The target was gluconokinase from Cytophagia.

Target sequence: MSKKRLIIVMGISGSGKSTIGKLLSDRIGIPFLDADDFHPSENIKKMSRGTPLDDDDRWPWLGAIVEYVLQSHRDSFVLACSALKESYRDYLNQRLDNQYVYLKLTYEEGVARLSSRENHFMPASLVKSQLNTLEEPKDAVTFNAKQSPTEIISLATEHFADFI

Starting minibinder: MLKIDIENPEDRALAREKSEEFLAARGLTEDDVEEVKAEYRIPSAGDERNPFFMINLHLKTGKKLYLVFRKPLPQ

Folding the sequences together gives this model.
Amino acid sequence: MSKKRLIIVMGISGSGKSTIGKLLSDRIGIPFLDADDFHPSENIKKMSRGTPLDDDDRWPWLGAIVEYVLQSHRDSFVLACSALKESYRDYLNQRLDNQYVYLKLTYEEGVARLSSRENHFMPASLVKSQLNTLEEPKDAVTFNAKQSPTEIISLATEHFADFI
Amino acid sequence: MLKIDIENPEDRALAREKSEEFLAARGLTEDDVEEVKAEYRIPSAGDERNPFFMINLHLKTGKKLYLVFRKPLPQ
């Protein structure tokens, strides 16, 4: 198979995507990517002003991630990406061979996590907005974000043993 | 010719070549491009920290295209 493969750790802000993604990457020995590294500066400025990205901003961003992966000498990656809409996941699935880890977070848990971080500019309204956008995946390995990272990584590693 | 703001002339030439190929594959030429912005990135985390260029092609139609490419590894 010539398709590159991703294990995509998805969820809303505060769900632990980057933390879990890095730990999983270290455990299974494939490289980690953060999807936010692929936003152009204009998207970053838009988000920092509180303006939501539209699809015209997101499709090229997803395309950049795919192009980066396809050009690598590595065959597999762990990617931290919110991937909240099914259409975004479909875009990636049509181009790469992907599996999903969904870190599920309730509204109350999201607010608690964001208010305890140094990024106090991520208010409860952001949590609600992201949950309203989220179309929960049907084919993901799902964990509650409350589960310990050690437990999540142990179970995810077992699930993806044959994928890598 | 596309104006690409990359200081290193070899990287600039490669970026221009890659941009022209990318546009041609989509039935486009440099005449369709309003503005080009180049950004140099090092991935923030992970084992693979290979730098890459992001070339933002803003078309006259208003559409945005993002091309990424990595420097070739030394022979």

All structures and changes in binding described here were predicted, not measured.

The first trial made Phe69Tyr and Arg70Glu in the binder's third strand. Phe69 grazed target Gln71, while Arg70 hydrogen-bonded to target Tyr68, lay against it and Ser72, and bonded through its backbone to Gln71. By the model, binding was about as likely as before, so the starting design remained the parent. Glu70 kept the contacts with target Tyr68, suggesting that these did not require a positive charge.

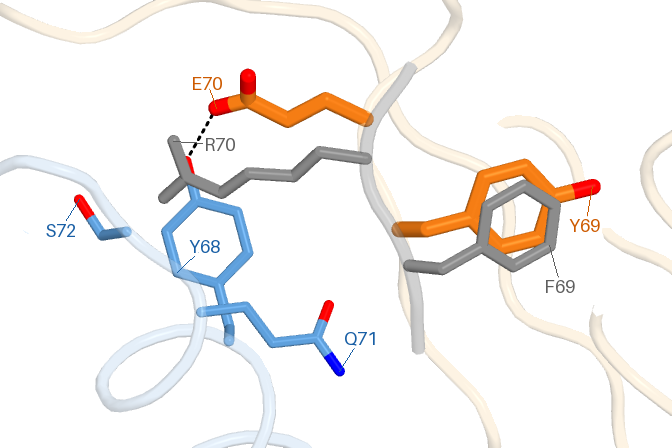
Phe69Tyr and Arg70Glu beside target Tyr68, Gln71 and Ser72, with old side chains gray, new ones orange and target residues blue. The close-ups each come from a single predicted structure, whose polar contacts are dashed; the text goes by what most predictions agree on, which may be fewer bonds.

Next came Ser44Asn and Glu48Lys, in the first and second strands. Ser44 hydrogen-bonded to target Asp37 through side chain and backbone; Glu48 bonded to target Ser72 and rested against Pro31, Arg74 and Phe77. The predicted chance of binding hardly moved, and neither mutation was kept. Lys48 found no steady partner, but new backbone bonds from binder Ala45 and Gly46 to target Asp37 may have compensated.

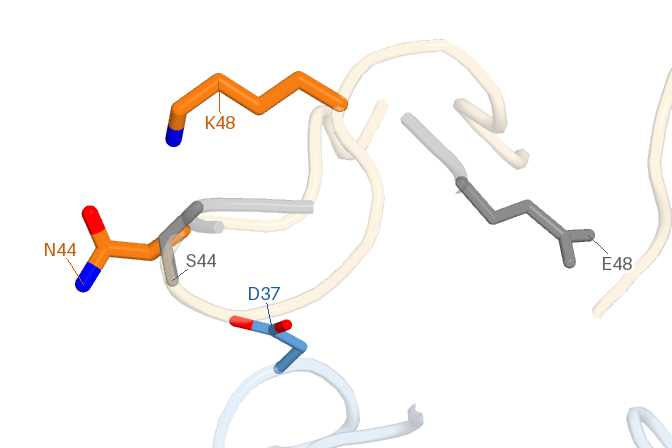
Ser44Asn and Glu48Lys with target Asp37, the old binder overlaid on the new pose.

Asn8Asp changed a binder loop residue with no lasting target contact. The model found binding equally likely, and the parent stayed. Asp8 made no steady contact either, which probably explained why the charge mattered little.

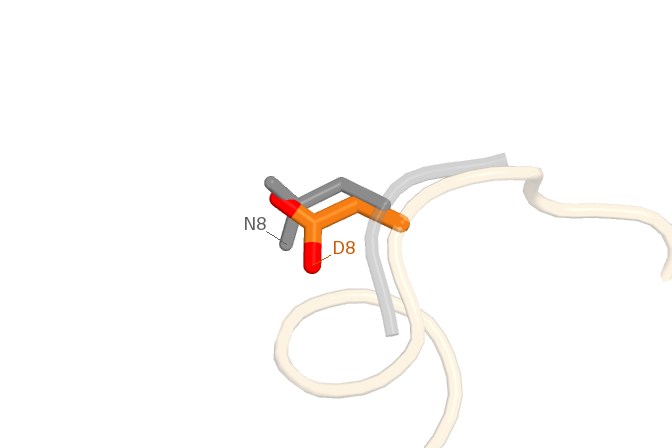
Asn8Asp, with no target residue close enough to draw.

Tyr66His and Val68Phe altered the third strand, where Tyr66 touched target Pro40, Pro60 and Trp61, and Val68 met target Ala64, Glu67, Tyr68 and Gln71. The variant was less likely to bind, by the model, and was dropped. It had no reliable pose, leaving unclear whether the smaller ring or the added bulk was responsible.

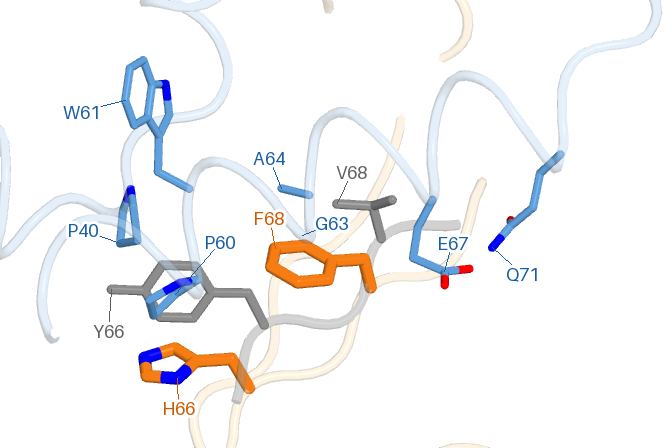
Tyr66His and Val68Phe near target Pro40, Pro60, Trp61, Ala64 and Glu67.

Glu39Gln and Glu48Asn replaced two binder acids with amides. Glu39, in the first strand, hydrogen-bonded to target Ser41, and Glu48 to target Ser72. Predicted binding became far less likely, and the pair was discarded. The model could not place this variant with confidence; lost charge or shorter reach might have contributed.

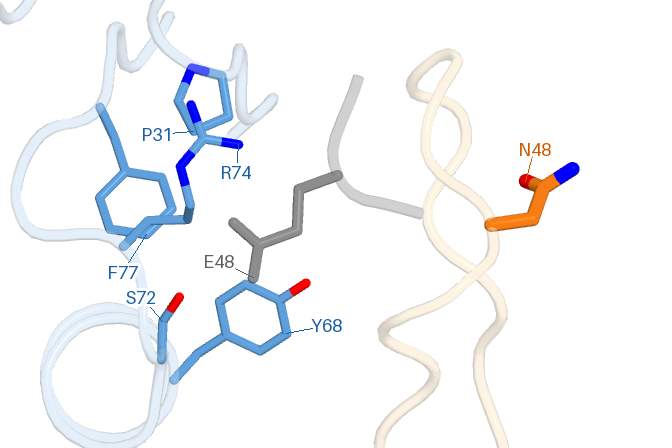
Glu48Asn overlaid on the parent's pose, near target Ser72, Arg74 and Phe77.

Asn50Asp changed a second-strand residue that only brushed target Tyr68. The model judged this design more likely to bind, and it became the parent. Asp50 made a backbone hydrogen bond to that tyrosine, binder Pro43 settled against target Asp37 and Tyr68, and binder Ala45 moved from target Phe32 to Asp34. Because the new bond used the backbone, the carboxylate probably helped indirectly, by adjusting how the strands sat.

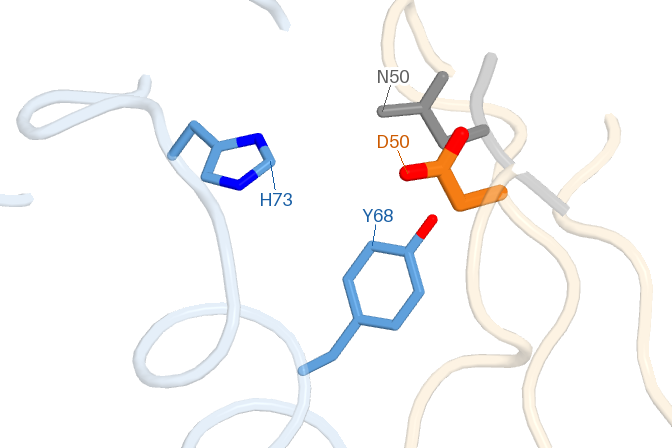
Asn50Asp beside target Tyr68 and His73.

The next trial combined Thr29Asn, at a loop position without steady contacts, and Arg70Ile, where arginine lay along target Tyr68, Gln71 and Ser72. Binding was predicted to be less likely, so the parent stood. Ile70 covered the same residues, but its hydrocarbon side chain could not replace arginine's hydrogen bond to the backbone of target Tyr68. That was a possible cost, though the two mutations were not separated.

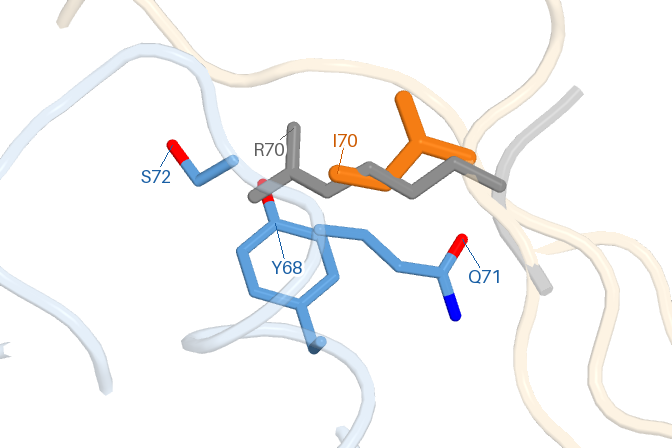
Arg70Ile beside target Tyr68, Gln71 and Ser72.

Val68Phe was then tried alone, replacing a valine that sat against target Ala64 and Glu67 and bonded through its backbone to Gln71. The model rated the variant far less likely to bind, and it was set aside. No dependable pose emerged, perhaps because this parent could not readily seat a large ring against the target helix.

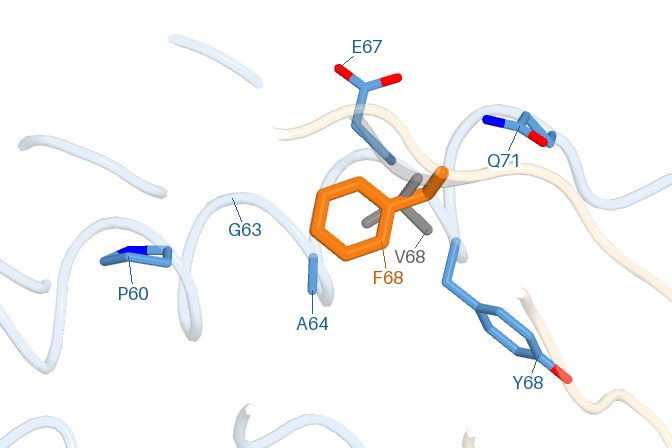
Val68Phe overlaid on the parent's pose, near target Ala64, Glu67 and Tyr68.

Lys37Val accompanied Val68Phe in the following trial. Lys37, in the first strand, just reached target Glu42, and Val68 still lay on target Ala64 and Glu67. Together they made binding more likely in the model, and both were carried forward. Phe68 spread over target Ala64, Glu67 and Tyr68, while Val37 had no steady contact. Comparison with the previous trial showed that Lys37Val made the difference. The contacts did not explain how, although valine's preference for strands may have steadied the sheet.

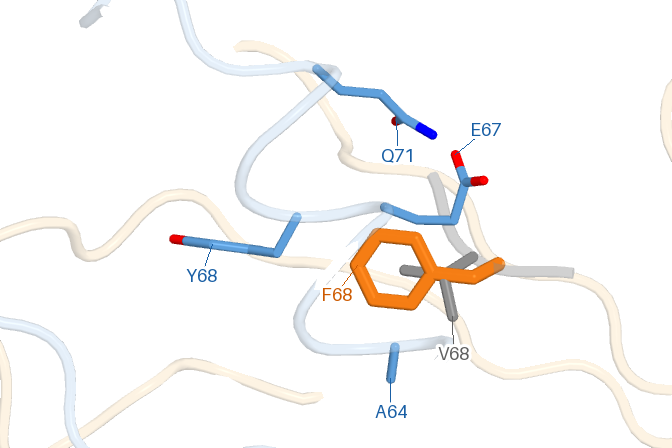
Val68Phe with target Ala64, Glu67, Tyr68 and Gln71.

Pro43Lys and Glu48Phe followed. Pro43 nestled against target Asp37, Phe38 and Tyr68, while Glu48 contacted target Tyr68 and Phe77 and hydrogen-bonded to Ser72. The computed likelihood of binding fell sharply, and both were rejected. There was no trustworthy pose to inspect, but a charge beside aromatic rings and the loss of a polar side chain were both plausible costs.

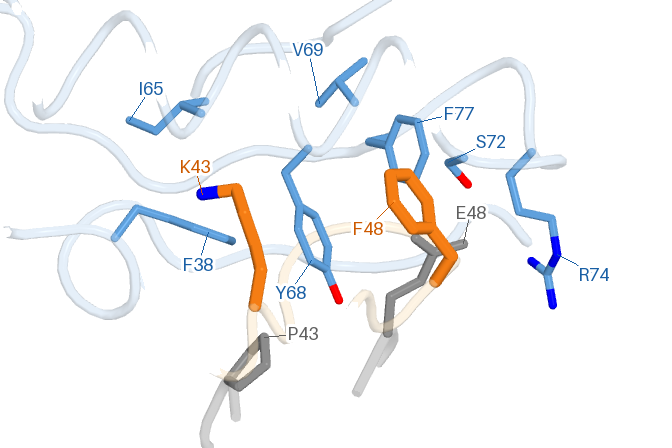
Pro43Lys and Glu48Phe overlaid on the parent's pose, near target Phe38, Tyr68, Ser72 and Phe77.

Ser44Ala and Glu48Gln changed side chains that hydrogen-bonded to target Asp37 and Ser72, respectively. According to the model, this variant was much less likely to bind, and it went no further. Its placement was uncertain. Alanine lacked the hydroxyl and glutamine the charge, and either loss could have mattered.

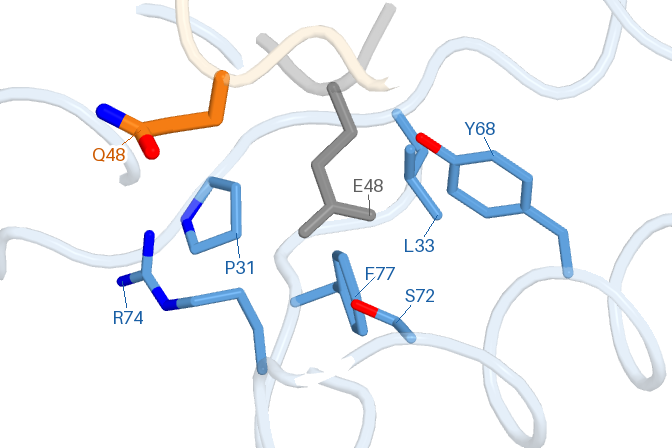
Glu48Gln near target Tyr68, Ser72, Arg74 and Phe77.

Asp50Asn restored the original residue where aspartate's backbone bonded to target Tyr68. Modelled binding became far less likely, so the parent kept Asp50. Asn50 scarcely reached the tyrosine, and binder Pro43 and Ala45 lost contacts with target Asp37. This supported the idea that aspartate helped position the neighboring strand in this parent.

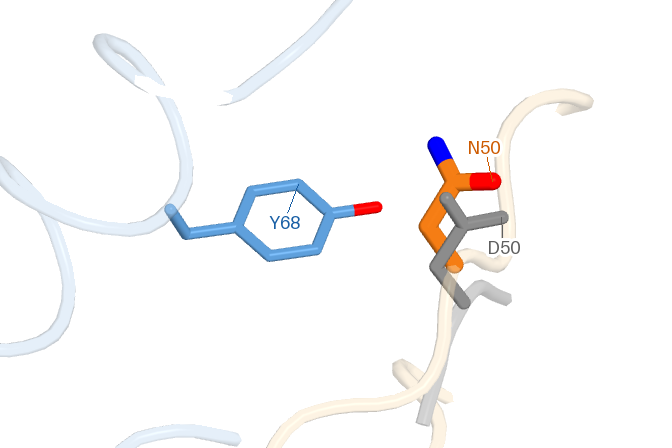
Asp50Asn beside target Tyr68.

Pro43Met was paired with Arg70Ile. Pro43 touched target Asp37, Phe38 and Tyr68, and Arg70 ran along target Tyr68, Gln71 and Ser72. The result was more likely to bind, by the model, and became the parent. Met43 lay against target Phe38 and Tyr68, and Ile70 against Tyr68 and Gln71; binder Glu48 traded its bond to target Ser72 for a salt bridge with Arg74. Flexible, nonpolar methionine plausibly suited the aromatic pair and offset arginine's lost hydrogen bond, but neither mutation was tested alone.

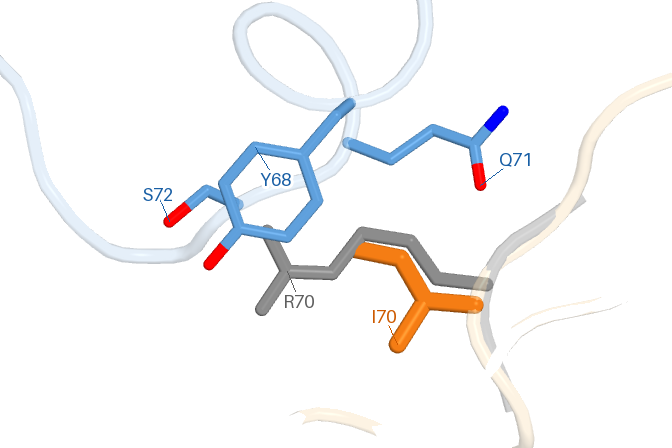
Arg70Ile with target Tyr68, Gln71 and Ser72.

Ile42Leu and Phe52Leu came next. Ile42 had no steady target contact, and Phe52, in the second strand, by then only skimmed target Asp37. The model made binding far less likely for this pair, which was not kept. Leu52 reached target Phe38, but the binder shifted and its Ser44 lost both bonds to target Asp37. One or both original residues may have supported the binder's shape.

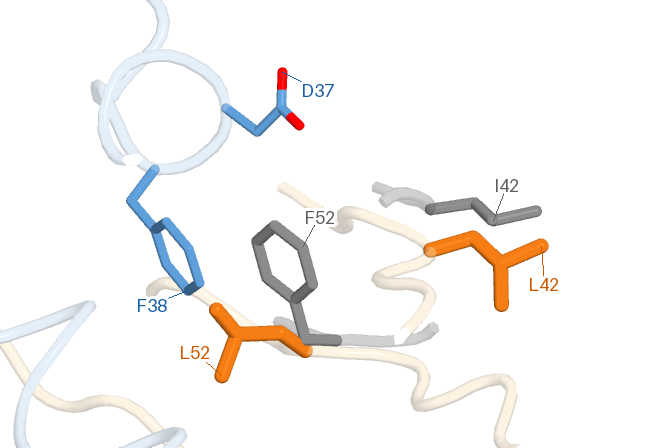
Ile42Leu and Phe52Leu near target Asp37 and Phe38.

Asp32Asn, in a loop, and Leu57Phe, in the second strand, changed two binder residues without lasting target contacts. Binding was about as likely in the prediction, and the parent was retained. Neither new residue engaged the target, and added hydrogen bonds from binder Asn56 and His58 to target Glu42 brought no evident benefit, perhaps because water competes for such bonds.

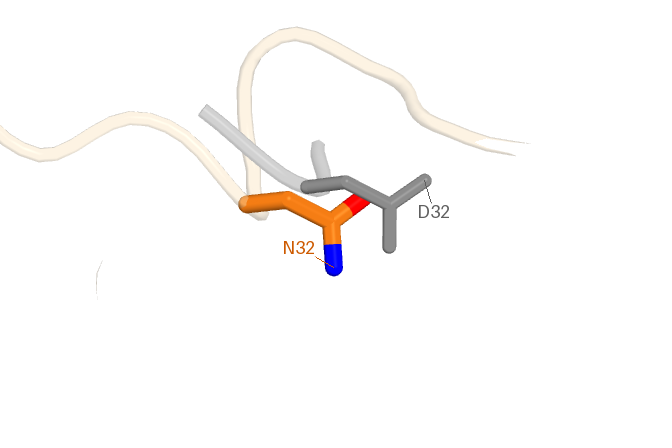
Asp32Asn, with no target residue near enough to show.

Asp50Asn was then combined with Pro51Leu. Asp50 both touched and hydrogen-bonded to target Tyr68, whereas Pro51 had no steady partner. The model considered the variant more likely to bind, and both mutations were adopted. Asn50 preserved those contacts and Leu51 made none, but the pose shifted: binder Ser44 released target Asp37, binder Ala45 reached target Phe77, and binder Glu48 regained target Ser72. Removing proline may have freed the backbone and made aspartate dispensable, although the parent had also changed since Asp50Asn was tried alone.

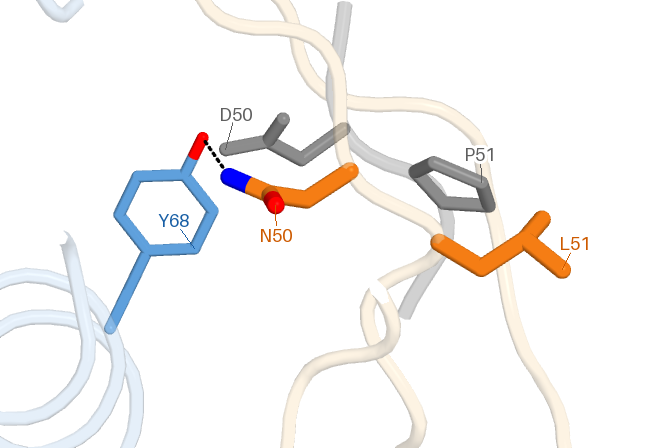
Asp50Asn and Pro51Leu beside target Tyr68.

Glu39His and Glu48Leu replaced acids that hydrogen-bonded to the target, the first at Ser41 and the second at Ser72 and His73. The predicted chance of binding dropped, and the glutamates stayed. His39 still touched target Ser41, and Leu48 lay against target His73, Arg74 and Phe77, but the hydrogen bonds were gone. Packing alone apparently did not replace them.

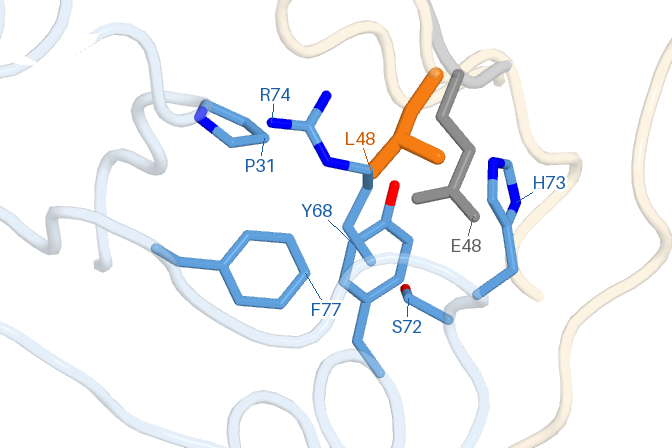
Glu48Leu near target Ser72, His73, Arg74 and Phe77.

Phe52Thr replaced a ring that now rested on target Phe38, Ala64 and Tyr68. By the model, the variant was less likely to bind, so it was dropped. Thr52 made only glancing contact with target Tyr68, and was probably too short and polar to cover this hydrophobic patch.

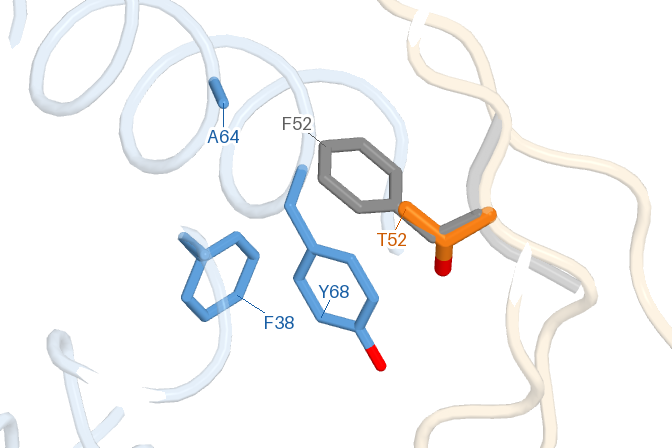
Phe52Thr beside target Phe38, Ala64 and Tyr68.

Tyr66His and Phe68Leu changed two third-strand rings. Tyr66 leaned on target Pro60, and Phe68 spanned target Pro60, Gly63, Ala64 and Glu67. Binding came out less likely in the model, and the parent was unchanged. His66 lost steady contact, while Leu68 no longer reached target Pro60 or Gly63, suggesting that the smaller side chains covered too little of the helix.

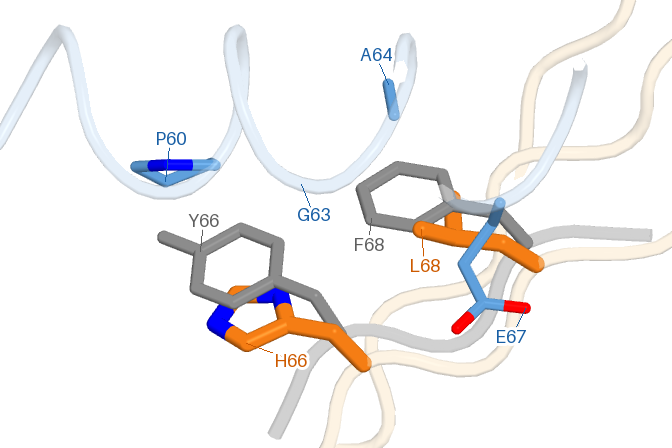
Tyr66His and Phe68Leu near target Pro60, Gly63, Ala64 and Glu67.

The best design overall carried Lys37Val, Pro43Met, Pro51Leu, Val68Phe and Arg70Ile, with binder position 50 back at asparagine. The model judged it far more likely to bind than the starting design and was confident of its interface.

Final sequence: MLKIDIENPEDRALAREKSEEFLAARGLTEDDVEEVVAEYRIMSAGDERNLFFMINLHLKTGKKLYLFFIKPLPQ

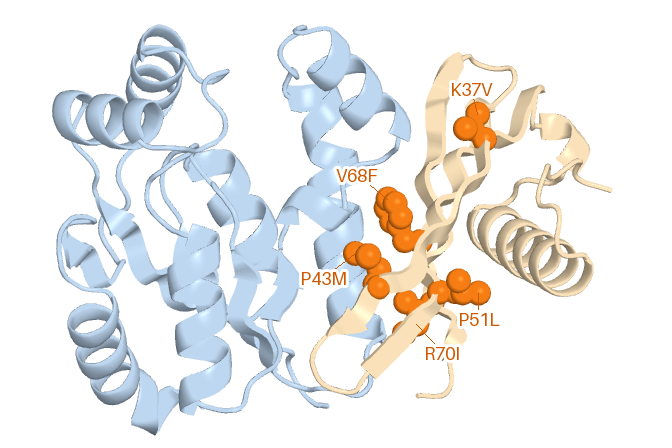
The final complex, with the target pale blue, the binder pale orange and side chains that differ from the start as orange spheres.

For this target, the predictions favored a nonpolar center flanked by hydrogen bonds. Binder Met43 and Phe52 covered target Phe38 and Tyr68, with binder Asn50 and Ile70 also meeting that tyrosine. Large aromatic side chains at binder positions 66 and 68 suited the target helix from Pro60 to Glu67, though Phe68 was favored only alongside Val37. At the edges, the preferred residues were polar: binder Glu39 for target Ser41, binder Glu48 for target Ser72 and His73, and the never-mutated binder Arg41 for the backbone of target Asp37 and His39.

The predictions argued against shrinking the binder's rings at 52, 66 and 68 or replacing both edge glutamates, and extra hydrogen bonds to target Glu42 offered little. They also favored retesting mutations in new company, since Val68Phe, Arg70Ile and Asp50Asn each appeared in a rejected variant before being carried forward with a different partner.